# Editing a minibinder against a phage tail fibre protein

A phenylalanine projects from a helix of the target, a phage tail fibre protein N-terminal domain-containing protein (the sequence may be just one domain). A 66-residue minibinder surrounds that ring and extends its strands toward neighbouring target strands and loops. Every structure and binding effect here is a computed prediction, not a measurement.

Target sequence: MALKLQFTQQGLAACLDAQSKGLKAEITHMAFGDAAYNPSQNQTQLNNERERIEINDWQDGGQNMRMAGVFDGELEYAIREIGIFLSDGTLLGVYSQSGKTLGYRTPAVKVIQWFTLNLSALPTNSVTVVVGAENLNLVLDAEFIAAAASFLNTGAAIIKNAHWNMQLSERIRTMEGSL

Starting binder: DIEFDAEELYFEDEGNDTYFVQLRLTQKIYDPDKYPGMKSIIALVRFDKDGEILEIILQKDLKDLN

Computed backbone of the complex, before any changes:
Amino acid sequence: MALKLQFTQQGLAACLDAQSKGLKAEITHMAFGDAAYNPSQNQTQLNNERERIEINDWQDGGQNMRMAGVFDGELEYAIREIGIFLSDGTLLGVYSQSGKTLGYRTPAVKVIQWFTLNLSALPTNSVTVVVGAENLNLVLDAEFIAAAASFLNTGAAIIKNAHWNMQLSERIRTMEGSL
Amino acid sequence: DIEFDAEELYFEDEGNDTYFVQLRLTQKIYDPDKYPGMKSIIALVRFDKDGEILEIILQKDLKDLN
């Protein structure tokens, strides 16, 4: 799924500056943080950055650019904000939404994050991506995706009940002091 | 159709009668010829108080790499 980024004024200025010099701003890093909010154009950093990686893959779609990062570190946190960074450390764009969790990171749950960057919001020919890590096969088979989605749709009531049972179990365990 | 074992990895009450769960779905019987290197998948599911699914996001499970 593609996420729409909020471009920052500093990021746009960096892209325009590179273009004016006949250069391109280099997109190099992606980061996760655990704050949930509605980003602003004046933002210069993530609100609470937890993990940063070099971009692993990208695809040129003409008017759009897709890029991916693999998050495989040792921290545990809720993913609630995502940032894209230029080679000079400038924050180019942010995705976050107040009240929404995007995922959960643990050492056992490594995450591939894809972004679609809409190039029409940027100066013409002003950006490129530099891949720092070796390219891995990060794409899921569409039929496998469909099979998993079908399974989940047939189990919607089970998901709700499992959640409720887990909350109740946690409350009982806490009240009894047993673990 | 593929049968999965589901493991709940994370749960959050997001408020406004909206709930978020992260699951690892692992094939009960894995056929490596059909989906090589894809024994399991990560599912991010958002659902409402009535159990209706609002959103599904599926991600490659990197536990299966290397």

Edits are always to the binder, and each variant is compared with the working design, the best so far.

## K60E

Binder K60, in strand 4, lies against target I112, L138 and L140 and hydrogen-bonds to the N137 backbone. With glutamate here, is the predicted complex more or less stable?

About equally stable. E60 loses the hydrogen bond but keeps the hydrophobic neighbours, suggesting that the side chain's carbon stem matters more than its charge. K60 stays.

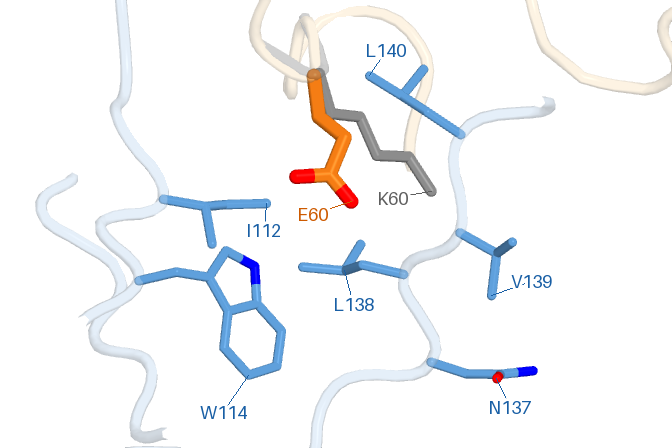
K60E beside target I112, N137, L138 and L140, with the old side chain gray, the new one orange and the target blue. The close-ups each come from a single predicted structure, whose polar contacts are dashed; the description keeps to bonds found in a majority of the models.

## Q59V

Q59, also in strand 4, only grazes target V111, I112 and L140. True or false: Q59V is predicted to outperform the working design.

False, it underperforms. V59 merely brushes L140, and binder L62 loses target V111. Valine may be too short, or branch too near the backbone.

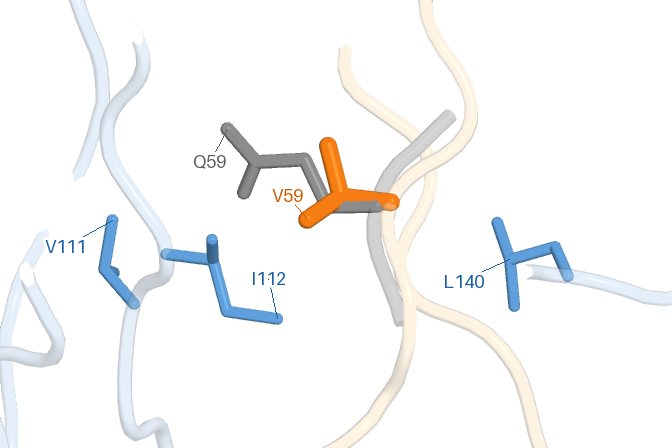
Q59V with target V111, I112 and L140.

## E8V

E8, in strand 1, rests against target M166. How does E8V stack up against the working design in predicted binding?

Behind it. V8 finds no lasting partner, and binder F11 loses target H163. The shorter side chain probably cannot reach this part of the target.

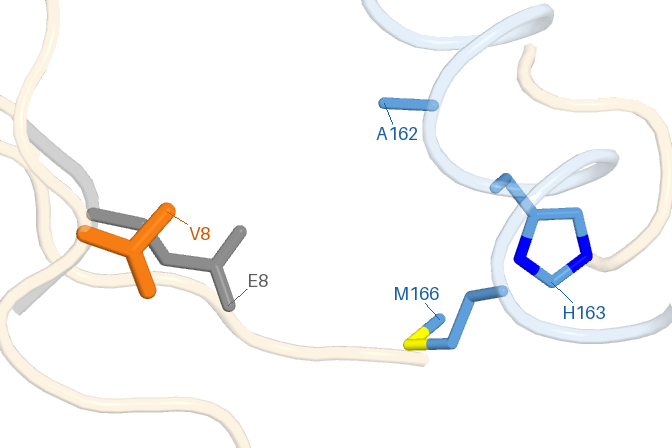
E8V with target H163 and M166.

## Q59M

Methionine replaces Q59 and its faint contacts with target V111, I112 and L140. Is predicted binding up, down or flat?

Up. M59 settles against target V111 and Q113. A long, flexible, nonpolar chain seems to fit this strand surface where valine does not. Q59M joins the working design.

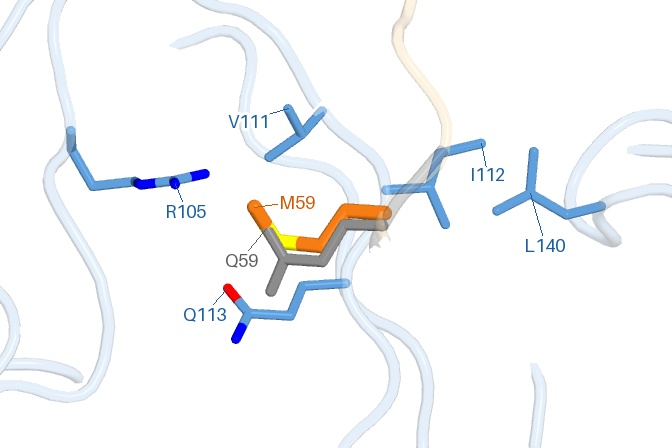
Q59M with target V111, I112 and Q113.

## L62Y

L62, in the loop after strand 4, touches target K110, V111 and I112, and its backbone hydrogen-bonds to that of K110. Does tyrosine make the modelled complex more or less stable?

Less stable. Y62 keeps K110 and I112 but loses V111 and the backbone bond. In this setting, the larger ring may displace the loop.

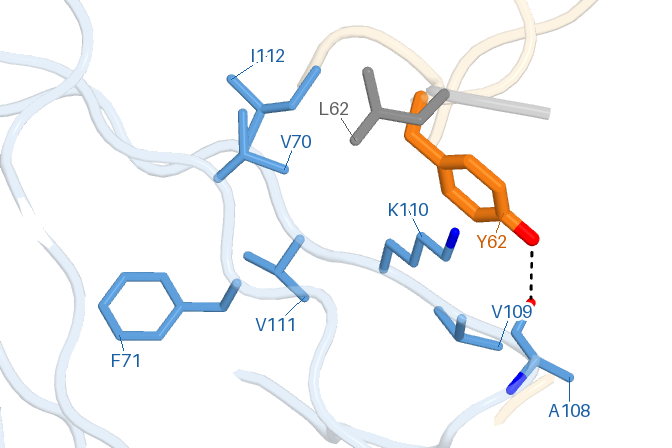
L62Y with target K110, V111 and I112.

## L44N

L44, in strand 3, makes only glancing contact with target L102, G103 and Q113. True or false: L44N is expected to bind better than the working design.

True. N44 sits snugly against L102 and G103, while binder F20 gains L102 and binder E55 forms a salt bridge with target K100. A compact polar group may suit the backbone exposed around the glycine. L44N is carried forward.

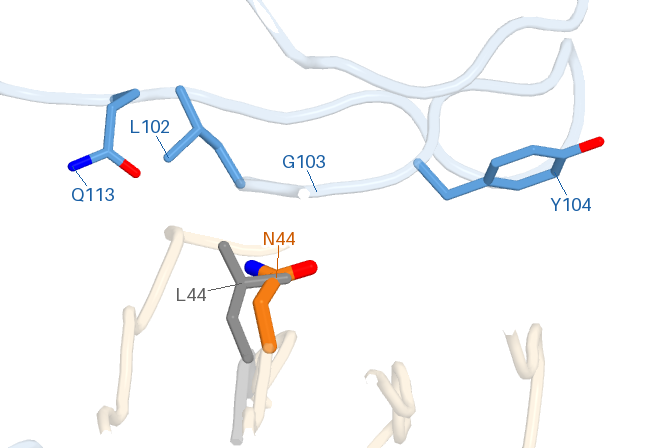
L44N with target L102, G103 and Q113.

## M59I

M59 lies against target V111 and Q113. Where does the isoleucine variant stand in predicted binding?

Far behind the working design. I59 touches the same residues, but binder F20 loses target L102 and binder Q22 loses its close fit with target Y104. Isoleucine, like valine, branches next to the backbone, so shape probably matters here beyond hydrophobicity.

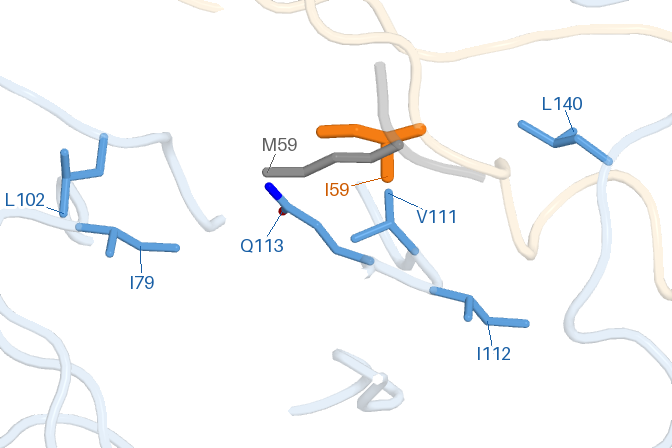
M59I with target L102, V111 and Q113.

## L62Y with N44 in place

L62 now touches target V70, K110 and I112, and still has its backbone bond to K110. Up, down or flat: predicted binding after L62Y?

Flat. This time Y62 preserves the bond and adds target D72. The ring's cost apparently depends on the rest of the binder. L62 stays.

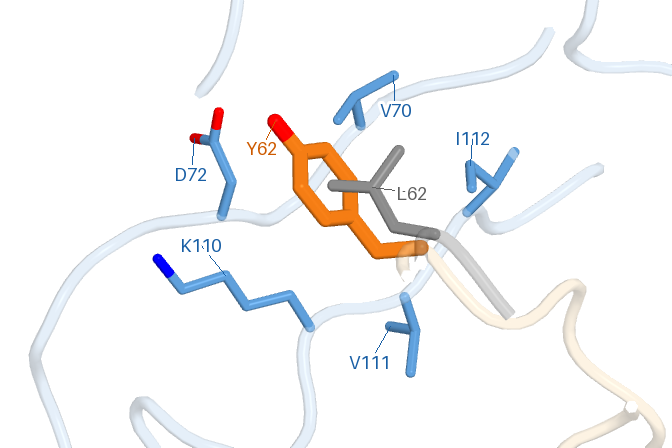
L62Y with target V70, D72, K110 and I112.

## V45A+I56H+D61A

V45 in strand 3 and I56 in strand 4 both meet target L152, while D61 skims target K110. Is the complex predicted to be more or less stable with these edits?

Much less stable. A45 loses L152, H56 still touches it, and A61 remains marginal. Thinner, more polar cover over the leucine is a plausible cause, though no edit is isolated.

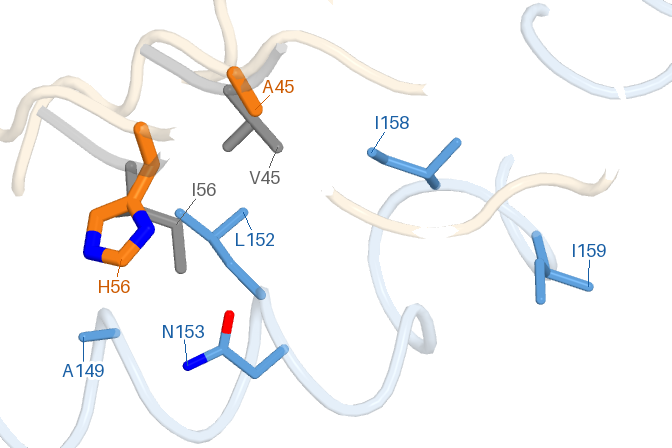
V45A and I56H around target L152.

## V21I

V21, in strand 2, just reaches target I159. True or false: V21I beats the working design in predicted binding.

False, the two tie. I21 only brushes target I158 and A162, so the extra carbon seems too distant to help. V21 stays.

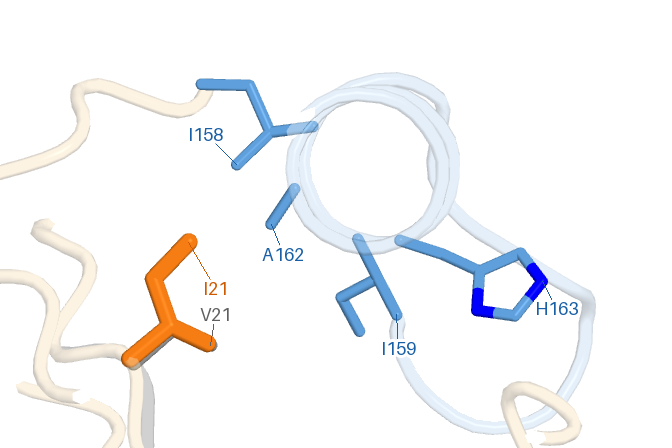
V21I with target I158, I159 and A162.

## F4Y+V21I+L62Y

F4, in strand 1, nestles among target F144, A147, A148 and F151. V21 grazes target I159, and L62 meets target V70, K110 and I112. How does this variant compare in modelled binding?

Roughly level, so it is not kept. Y4 loses A147, I21 stays peripheral, and Y62 trades I112 for D72. Retaining an aromatic ring at position 4 probably preserves most of the fit.

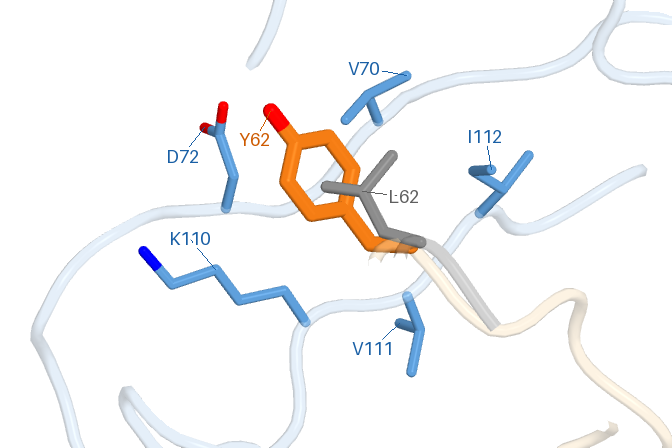
L62Y with target V70, D72, K110 and I112.

## Y10M+E12V+N44M

In strand 1, Y10 leans on target Y104, and E12 forms a salt bridge with target R80 and a hydrogen bond with T101. N44 adjoins target L102 and G103. Does predicted binding go up, down or stay flat?

Sharply down. M10 touches Y104 and T106, V12 touches Y104, and M44 has no stable partner. Valine cannot replace glutamate's polar bonds, a likely cost, but any of the edits could contribute.

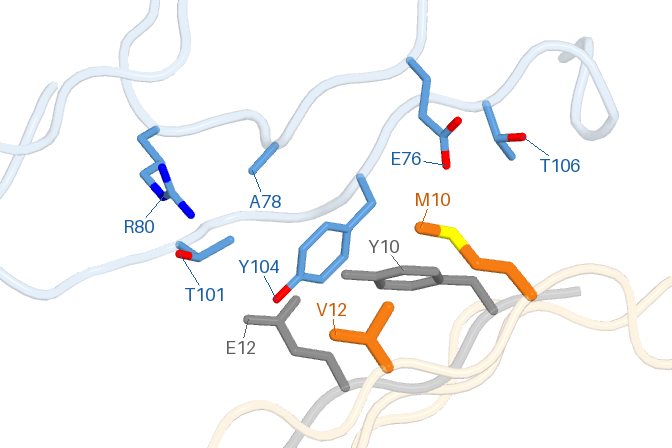
Y10M and E12V with target R80, T101, Y104 and T106.

## R24E+N44M+I57V

R24, in strand 2, hydrogen-bonds to the target A108 backbone. N44 meets target L102 and G103, and I57, in strand 4, meets target M1 and L102. Would these edits leave the computed complex more or less stable?

Far less stable. E24 and V57 lose their partners, and M44 retains only faint contact. Glutamate cannot donate arginine's hydrogen bond, and valine has less reach than isoleucine. Both variants containing N44M fare badly, but neither isolates it.

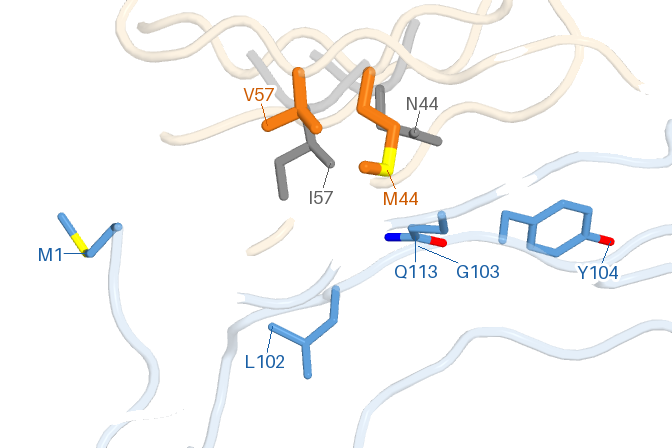
N44M and I57V with target M1, L102 and G103.

## L25F

L25, in strand 2, fits against target A148, F151 and L152. True or false: L25F is predicted to bind better than the working design.

False, it falls short. F25 keeps those partners, but binder I41, I42 and L58 lose target L140, V111 and A148, respectively. The ring may crowd an already filled space.

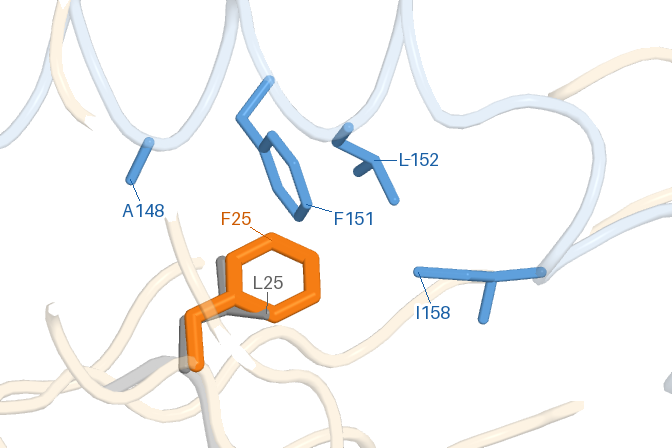
L25F with target A148, F151 and L152.

## M38A

M38, in a loop, covers target L140, D141 and F144. How does M38A stack up in expected binding?

Roughly level. A38 keeps only F144, so the methionine's other contacts seem to contribute little. M38 stays.

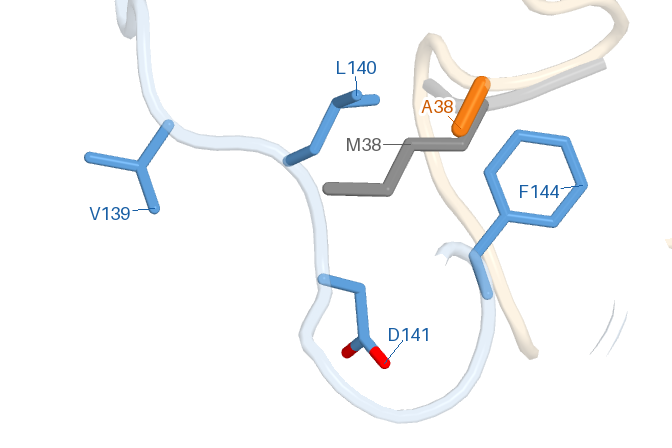
M38A with target L140, D141 and F144.

## E14L+V21I+L62Y

E14, in strand 1, touches target K100 and hydrogen-bonds to the T101 backbone. V21 skims target I159, and L62 meets target V70, K110 and I112. Up, down or flat for predicted binding?

Up, and all three edits are kept. L14 only brushes target G99 and T101, I21 remains marginal, and Y62 adds D72 while holding its backbone bond to K110. The contacts do not explain the gain. V21I and L62Y each tie alone against this working design, but E14L is never tried alone, so credit belongs to the combination.

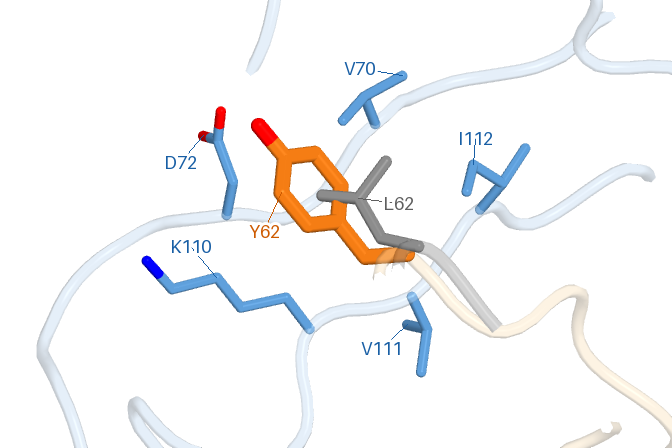
L62Y with target V70, D72, K110 and I112.

## F11Q

F11, in strand 1, rests on target H163. With glutamine, is the predicted complex more or less stable?

About equally stable. Q11 meets target M166 instead, and binder A6, Y19 and L23 gain contacts nearby, perhaps offsetting the lost ring. F11 stays.

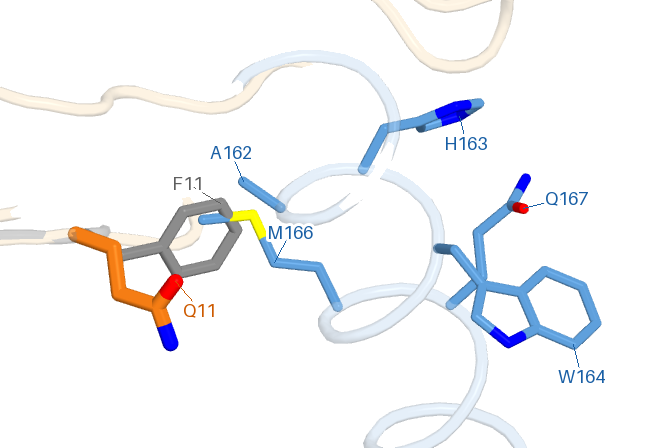
F11Q with target H163 and M166.

## The final design

The best design carries E14L+V21I+L44N+Q59M+L62Y. It is predicted to bind far better than the start, with a confidently modelled interface.

Final binder: DIEFDAEELYFEDLGNDTYFIQLRLTQKIYDPDKYPGMKSIIANVRFDKDGEILEIILMKDYKDLN

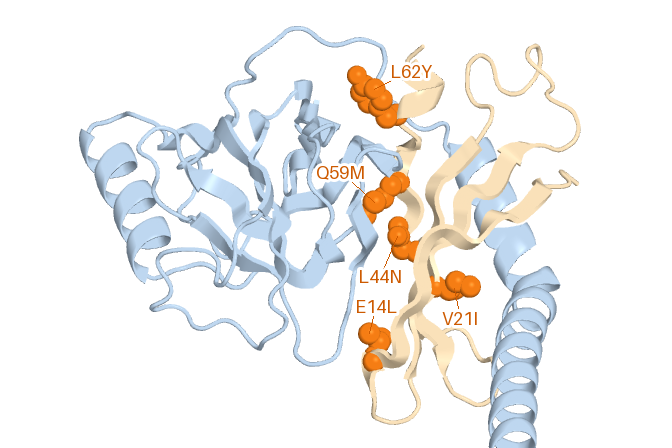
The final complex, with the target pale blue, the binder pale orange and the changed side chains as orange spheres.

## What this target wants

The predictions favor hydrophobic cover over the target helix bearing F144, A148, F151 and L152, supplied by binder I2, F4, L25, I41, V45, I56 and L58. Fit matters: leucine does better than phenylalanine at 25.

The clearest preferences are for long, unbranched methionine at binder position 59, against target V111 and Q113, and compact, polar asparagine at 44, against target L102 and G103. The models also favor keeping the backbone bonds from binder 60 and 62 to target I112 and K110. Binder E12 and R24 look worth retaining for their bonds to target R80 and A108, although they are only altered alongside other edits.

Binder positions 11, 21, 38 and 60 tolerate the replacements tried, while tyrosine at 62 depends on context. The predictions argue against valine or isoleucine at 59, valine at 8, extra bulk at 25 and, less certainly, methionine at 44 or thinner cover over target L152.